# Supplementary Note: Side-Chain Changes in a Minibinder Against a Phage Glutaredoxin

The target is a glutaredoxin from an unclassified member of the Ounavirinae, a group of bacteriophages; the sequence may be one domain of the protein. Glutaredoxins are small redox proteins that act on disulfide bonds. The binder is a 63-residue minibinder. Structures and outcomes alike are a prediction model's reading of the interface, not laboratory results, and whether any design really binds is unknown.

Target sequence: MDSLIYATQKISLKGDNTMYIIYSKNGCPKCDVAKNMAKARNIPHRVKMLDVDYTIDEVFEIAGQPIRQMPYIINIGEAGTIRQVGSLEDFMKEVNN

Starting binder sequence: SNLRKLTPEEKRIVMRDVLPIKPELKKLSDEEIIKVAKEIMKKHGIENVEPEIVWIFVRKVRA

Co-folded model of the target and the binder:
Amino acid sequence: MDSLIYATQKISLKGDNTMYIIYSKNGCPKCDVAKNMAKARNIPHRVKMLDVDYTIDEVFEIAGQPIRQMPYIINIGEAGTIRQVGSLEDFMKEVNN
Amino acid sequence: SNLRKLTPEEKRIVMRDVLPIKPELKKLSDEEIIKVAKEIMKKHGIENVEPEIVWIFVRKVRA
Repeated sequence: MDSLIYATQKISLKGDNTMYIIYSKNGCPKCDVAKNMAKARNIPHRVKMLDVDYTIDEVFEIAGQPIRQMPYIINIGEAGTIRQVGSLEDFMKEVNN
Repeated sequence: SNLRKLTPEEKRIVMRDVLPIKPELKKLSDEEIIKVAKEIMKKHGIENVEPEIVWIFVRKVRA
């Protein structure tokens, strides 16, 4: 199964130096799923907690619109460009492919 | 990994330099706007800012 691990690594290398930010809050089961999935799959990420690491206005500014659900997830690409990933469902879709 | 947010005052300082050139910045790519924002920050002694905070200026340019 070495080749499967290498294949997974090679696919991840498409986004070298990229990282997800998971905007989360207390009492959020979907946020826990996102964190656990990123951790289990060794996906580079940081978790930010509402009213500890960010305010709701900050995440609205980053998203460019009010967000309606938690978690809200972005990807930081090369040169600091931001890709809006979206919800847990959007995150699961792209990391499962 | 010692990245930080901007203070409210630092945000005002950067916006003061960004707003007058907003029409020109709108013509640039996101990467180019980020570079200009970082150059403005550096001019004012502002460094080590989280990329998602720098990104807010891209939003401001395009708003």

The site mixes charge and grease. The target's K48 offers a positive charge, while its E58 and E61 line a helix with negative ones. Between and beside them lie apolar or small residues: I62, A63 and G64 at the helix end, and I76, A79, T81 and I82 along the strands and their connecting loop. The starting binder meets this surface mainly through helix 4, with help from helix 3 and two loops.

## Helix 3 beside A79 and T81

The first candidate carries E31L. In the starting design, binder E31 rests against the target's A79 and forms no salt bridge. The mutation replaces a charged side chain with an apolar one of similar length. What follows for predicted binding is no net effect, so the starting design is kept. L31 now leans on the target's T81 instead of A79. One small contact is probably traded for another.

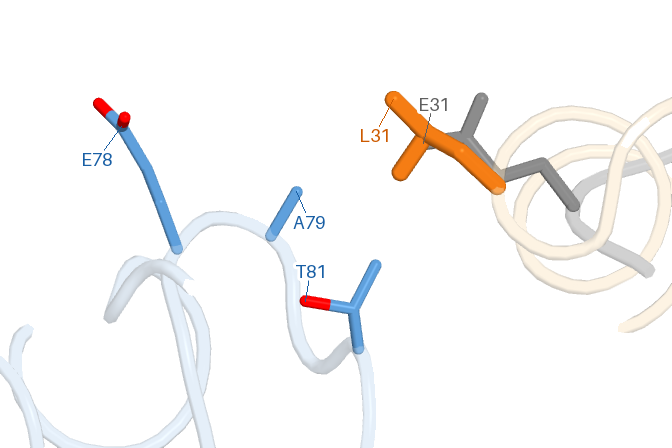
Close-up of E31L, with the old side chain in gray, the new one in orange and the target's E78, A79 and T81 in blue. Only one of the repeated predictions is pictured each time, with dashes for its possible hydrogen bonds; the description keeps to bonds found in a majority of the models.

## The E50 loop and the start of helix 4

The next candidate combines E50D + W55Y. Binder E50 forms a salt bridge with the target's K48; binder W55 lies against I62 and I82 and hydrogen-bonds to the backbone of I62. D keeps the charge on a shorter side chain, and Y is a smaller, more polar aromatic. The binder with E50D + W55Y is a much weaker predicted hit than the best design so far, and is dropped. The model gives no reliable placement for either new residue. The shorter acid may reach K48 less well, but the pair cannot be separated.

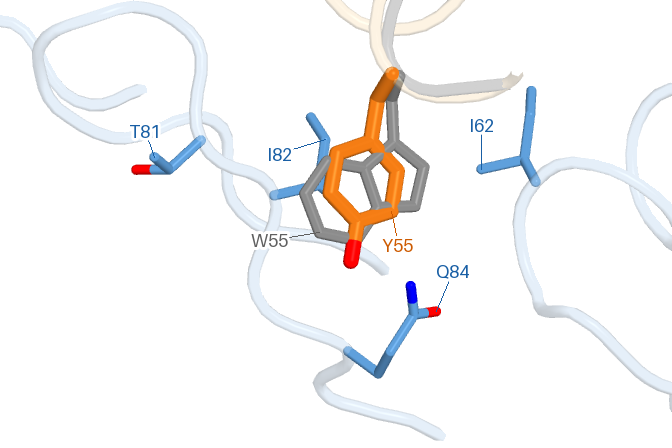
Close-up of W55Y laid onto the earlier design's pose, with the target's I62, T81, I82 and Q84.

I34V + E50F comes next. Binder I34 sits against the target's T81, and E50 still pairs with K48. V is slightly smaller than I, while F exchanges a negative charge for an aromatic ring. Following I34V + E50F, the target is predicted to be bound far worse than by the best design so far, which therefore stays. The new contacts cannot be read with confidence. F50 has no charge to offer K48, a likely part of the loss.

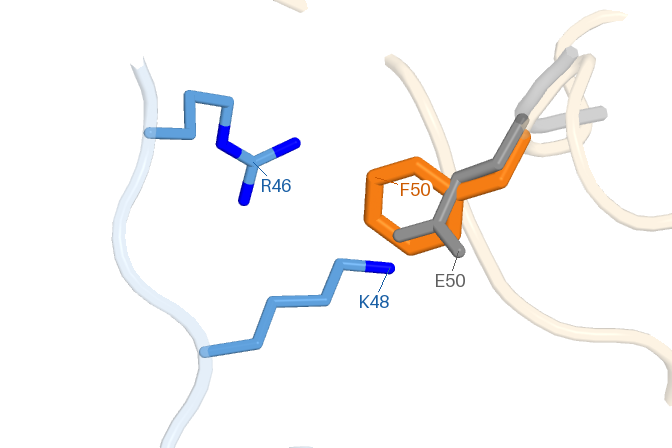
Close-up of E50F laid onto the earlier design's pose, with the target's R46 and K48.

The following candidate has P51R + W55Y. Binder P51 nestles against the target's I76, and W55 covers I62 and I82 while hydrogen-bonding to the backbone of I62. R brings a long, positively charged side chain to the first position. If we introduce P51R + W55Y, what we see is much looser predicted binding, and the mutations are not kept. Neither replacement is placed dependably. A charge facing apolar I76 is a plausible cost, though W55Y may contribute too.

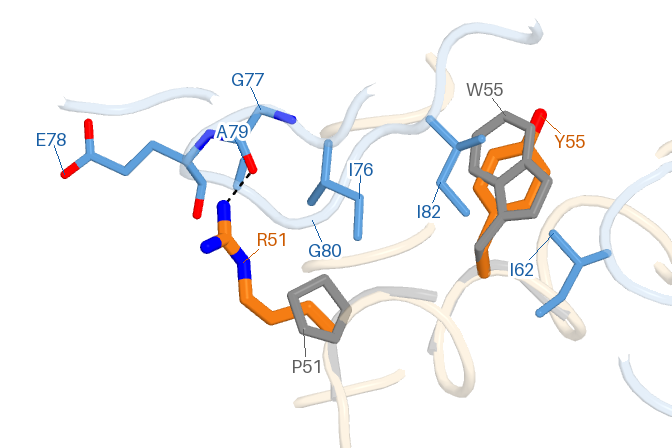
Close-up of P51R and W55Y, with the target's I62, I76, G77, E78, A79, G80 and I82.

K11R + W55F joins helix 1 to helix 4. Binder K11 only grazes the target's E61; W55 has the contacts just described. R keeps the positive charge of K, and F keeps an aromatic ring without the polar group of W. What follows for predicted binding is enhancement, and this candidate becomes the best design so far. R11 forms a salt bridge with E61, while F55 stays against I82 but gives up its contacts with I62. The new salt bridge may outweigh that loss, although neither mutation is tested alone.

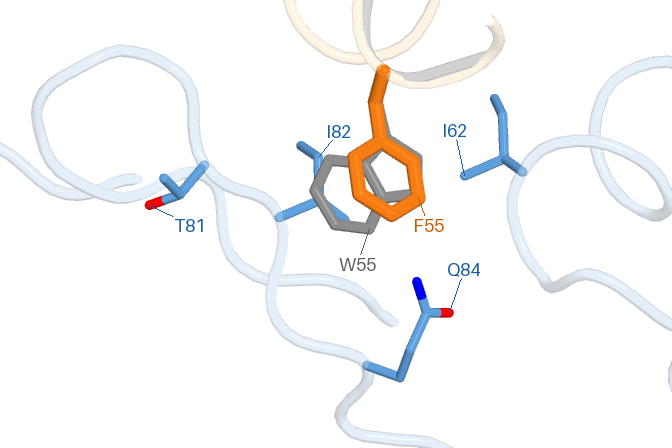
Close-up of W55F, with the target's I62, T81, I82 and Q84.

## The acidic helix and its neighbors

R11S + I56R alters two residues near the target's E61. Binder R11 holds its salt bridge there, and I56 lies against both E61 and I62. S is short and uncharged; R is long and positive. The binder with R11S + I56R is a much weaker predicted hit than the best design so far, which remains in place. S11 has no steady contact. R56 touches E61 and I62 and forms its own salt bridge with E61, and binder E52 gains one with the target's R46. Elsewhere, K5 loses its contact with E58. One salt bridge to E61 thus replaces another, perhaps at the expense of an apolar fit to I62.

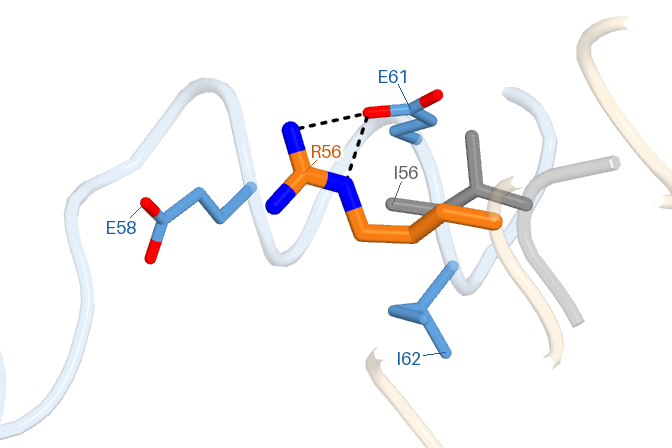
Close-up of I56R, with the target's E58, E61 and I62.

The next candidate carries E50D + E52A. Both binder glutamates form salt bridges with the target's K48. E50 also lies near E58, a neighbor of the same charge, and E52 touches I21 and I62. Following E50D + E52A, the target is predicted to be bound far worse than by the best design so far, so the mutations go no further. The model finds no trustworthy position for D50 or A52. A52 cannot pair with K48, which probably matters, but E50D came with it.

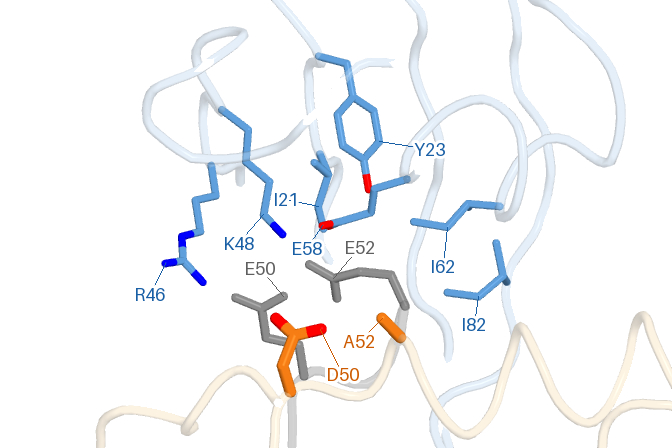
Close-up of E50D and E52A laid onto the earlier design's pose, with the target's I21, Y23, R46, K48, E58, I62 and I82.

K5Y + R59L changes two basic residues. Binder K5 forms a salt bridge with the target's E58 and hydrogen-bonds to the backbone of D53, despite sitting near the equally positive K48. R59 hydrogen-bonds to the backbone of I62 and A63 and lies against G64. If we introduce K5Y + R59L, what we see is much looser predicted binding, and the earlier design is retained. The replacements have no firm placement. Y5 lacks the charge to pair with E58, and L59 has no polar group for the backbone, so either could be costly.

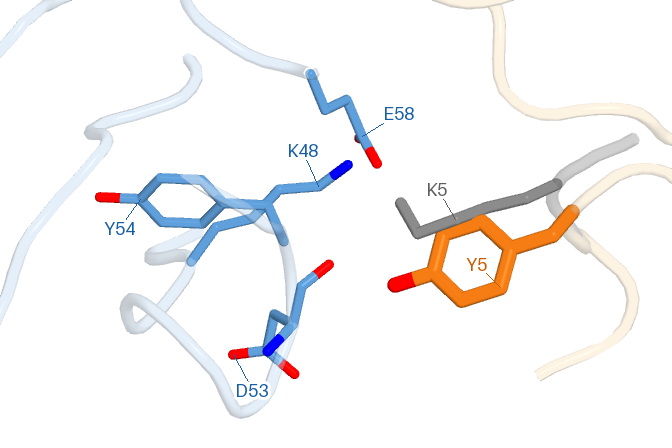
Close-up of K5Y laid onto the earlier design's pose, with the target's K48, D53, Y54 and E58.

F55Y + R59Y puts two tyrosines on helix 4. Binder F55 contacts the target's I82, and R59 makes the backbone hydrogen bonds to I62 and A63. What follows for predicted binding is severe impairment, and the candidate is rejected. Y55 touches T81 as well as I82. Y59 keeps a hydrogen bond to the backbone of I62, touches A63 and G64, and adds a hydrogen bond to Q84. The bond to the A63 backbone is gone, but the contacts alone do not account for so large a drop.

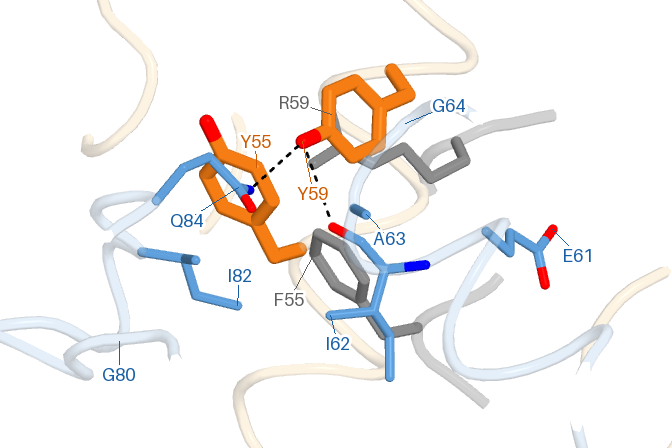
Close-up of F55Y and R59Y, with the target's E61, I62, A63, G64, G80, I82 and Q84.

## From the K5 loop to the end of helix 4

K5M + I34L pairs a loop position with helix 3. Binder K5 is still tied to the target's E58 and the D53 backbone, and I34 still meets T81. M is flexible and uncharged; L has the size of I but a different branching. The binder with K5M + I34L is a much weaker predicted hit than the best design so far, and is discarded. No dependable contacts emerge for the new residues. M5 cannot form a salt bridge with E58, which likely hurts.

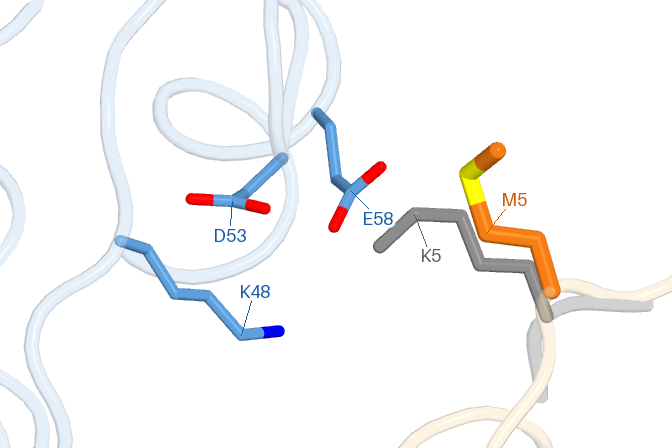
Close-up of K5M laid onto the earlier design's pose, with the target's K48, D53 and E58.

I34L returns in I34L + P51G. Binder I34 touches the target's T81, and P51 covers I76; G leaves that second position without a side chain. Following I34L + P51G, the target is predicted to be bound far worse than by the best design so far, which is carried forward unchanged. Neither residue is confidently placed. G51 has nothing with which to cover I76, a probable but unisolated cause.

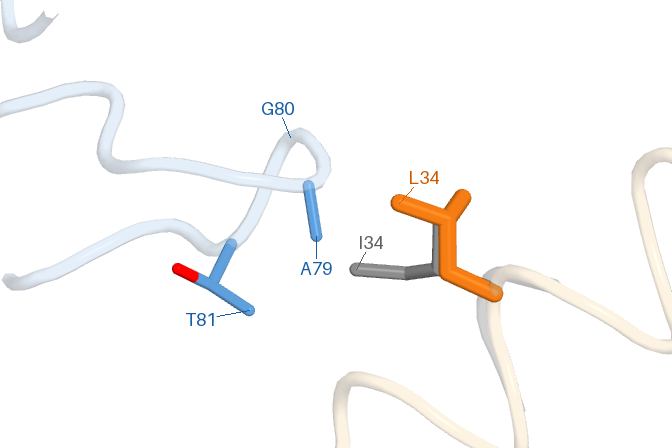
Close-up of I34L laid onto the earlier design's pose, with the target's A79, G80 and T81.

K38I + E52K follows. Binder K38 lies at the fringe of the interface, just brushing the target's A79, whereas E52 pairs with K48 and touches I21 and I62. The second mutation reverses a charge. If we introduce K38I + E52K, what we see is much looser predicted binding, and neither mutation is adopted. The new contacts are unresolved. K52 would bring a positive charge toward positive K48, so repulsion is the likelier problem.

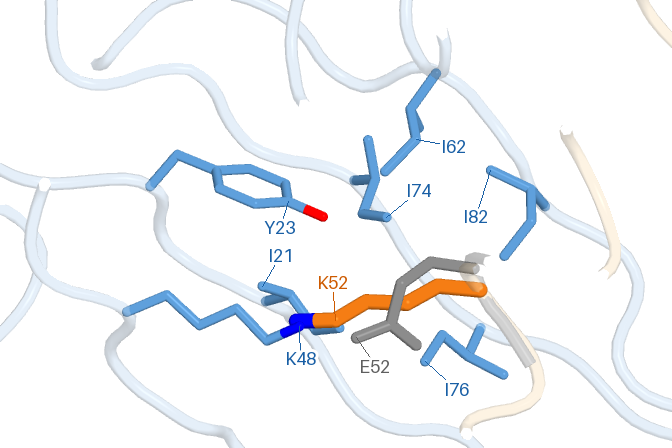
Close-up of E52K laid onto the earlier design's pose, with the target's I21, Y23, K48, I62, I74, I76 and I82.

I56F + K60E changes neighbors on helix 4. Binder I56 rests on the target's E61 and I62, while K60 forms a salt bridge with E61. F is a bulkier apolar residue, and E reverses the charge of K. What follows for predicted binding is severe impairment, and the best design so far stands. The model commits to no clear position for either residue. E60 would face E61 with the same charge, a likely penalty, though F56 may also fit poorly.

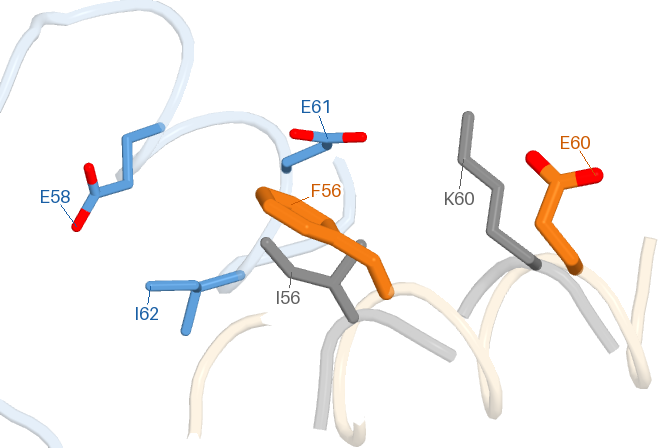
Close-up of I56F and K60E laid onto the earlier design's pose, with the target's E58, E61 and I62.

## Helix 3 again, and the residues off the interface

D30N + F55W restores the original aromatic at position 55. Binder D30 has no steady contact with the target, and F55 lies against I82. The binder with D30N + F55W is a predicted hit comparable to the best design so far, so nothing is carried forward. N30 remains without contact, and W55 still covers I82. Both large aromatics appear able to serve this apolar spot.

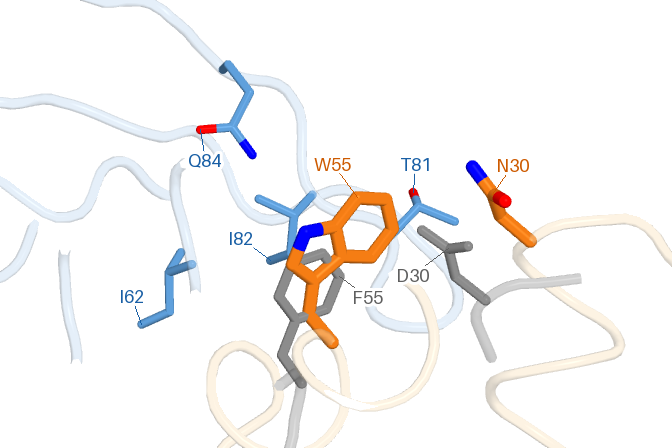
Close-up of D30N and F55W, with the target's I62, T81, I82 and Q84.

N2P + E31V reaches from the binder's first loop to helix 3. Binder N2 does not steadily touch the target; E31 now lies against both A79 and T81. V is small and apolar. Following N2P + E31V, the target is predicted to be bound better than by the best design so far, and the candidate takes over that role. P2 still makes no contact, and V31 keeps only the one with A79. The contacts do not explain the gain, and it cannot be assigned to either mutation.

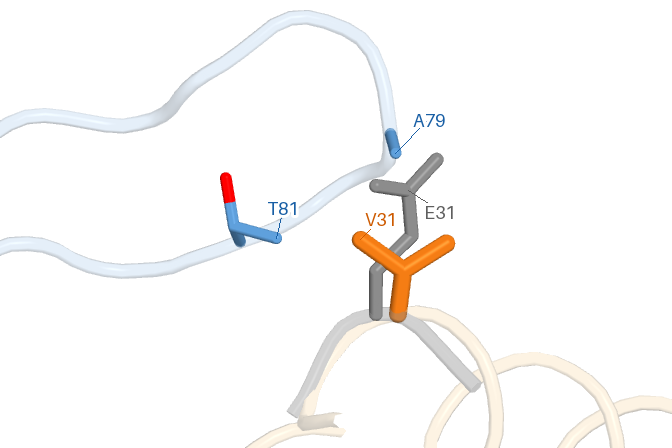
Close-up of E31V, with the target's A79 and T81.

F55K + R59G acts on helix 4. Binder F55 covers the target's I82, and R59 hydrogen-bonds to the backbone of I62 and A63 beside G64. If we introduce F55K + R59G, what we see is much looser predicted binding, and the mutations are abandoned. Neither new residue is reliably placed. K55 would set a charge against apolar I82, and G59 has no side chain for hydrogen bonding; both losses are plausible.

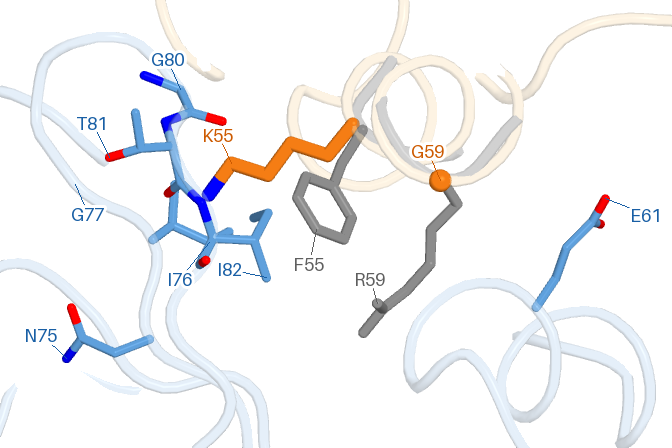
Close-up of F55K and R59G laid onto the earlier design's pose, with the target's E61, N75, I76, G77, G80, T81 and I82.

E24K stands alone. Binder E24, on helix 2, has no steady contact with the target, and the mutation turns its negative charge positive. What follows for predicted binding is enhancement, and E24K is kept. K24 makes no steady contact either, so the interface offers no explanation. The effect does belong to this one mutation.

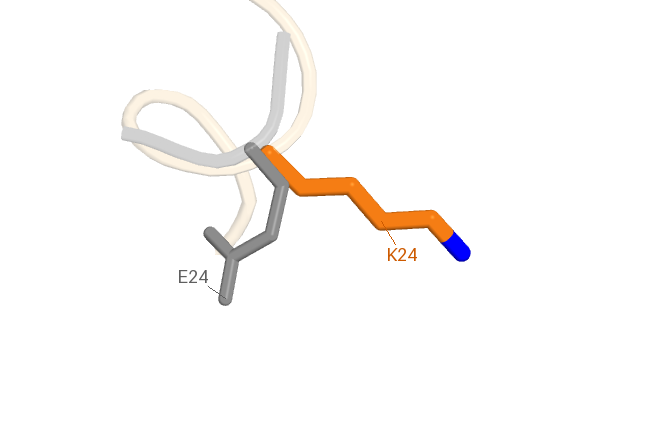
Close-up of E24K, with no target residue near enough to be drawn.

## The complete interface

The best design overall is this last candidate, which combines N2P, K11R, E24K, E31V and W55F. It is predicted to bind far better than the starting design, and its modelled interface is confident.

Final binder sequence: SPLRKLTPEERRIVMRDVLPIKPKLKKLSDVEIIKVAKEIMKKHGIENVEPEIVFIFVRKVRA

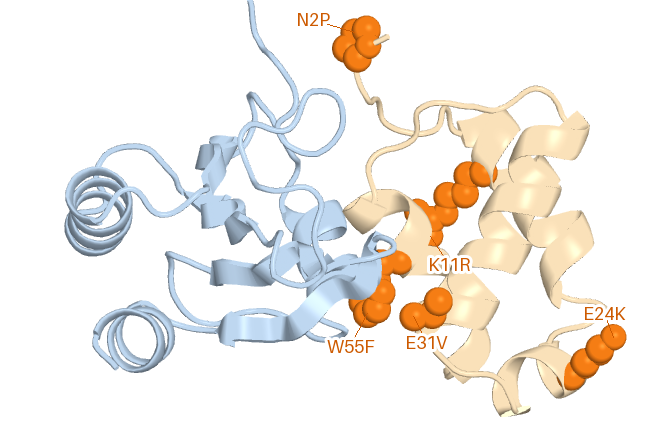
The whole final complex, with the target in pale blue, the binder in pale orange and the side chains that differ from the start as orange spheres.

## What this target wants from a binder

The predictions favor matching each charge on the target with its opposite. Binder E50 and E52 answer K48, and every replacement tried at either position accompanies a large predicted loss, including the shorter D50. Basic residues suit the acidic helix: K5 for E58, and R11 and K60 for E61. Uncharged residues at 5 and a reversed charge at 60 both appear in much weaker candidates.

The apolar patches call for shape as well as grease. I34 against T81, P51 against I76 and I56 against E61 and I62 are best left alone on this evidence, since even close relatives such as V34 and L34 occur only in failing pairs. Position 55 favors F or W over I82; Y and K appear only in much weaker candidates. R59 seems valuable for its hydrogen bonds to the I62 and A63 backbone, and L, Y and G all accompany large losses there.

Most of these losses come from paired mutations, so the blame at any single position remains provisional. Position 31 is more forgiving: L alone changes little, and V belongs to an improved pair. E24K is a reminder that a residue outside the interface can also shift the prediction. What the predictions advise against is removing or reversing a charge that is already paired, or placing a new charge on an isoleucine patch.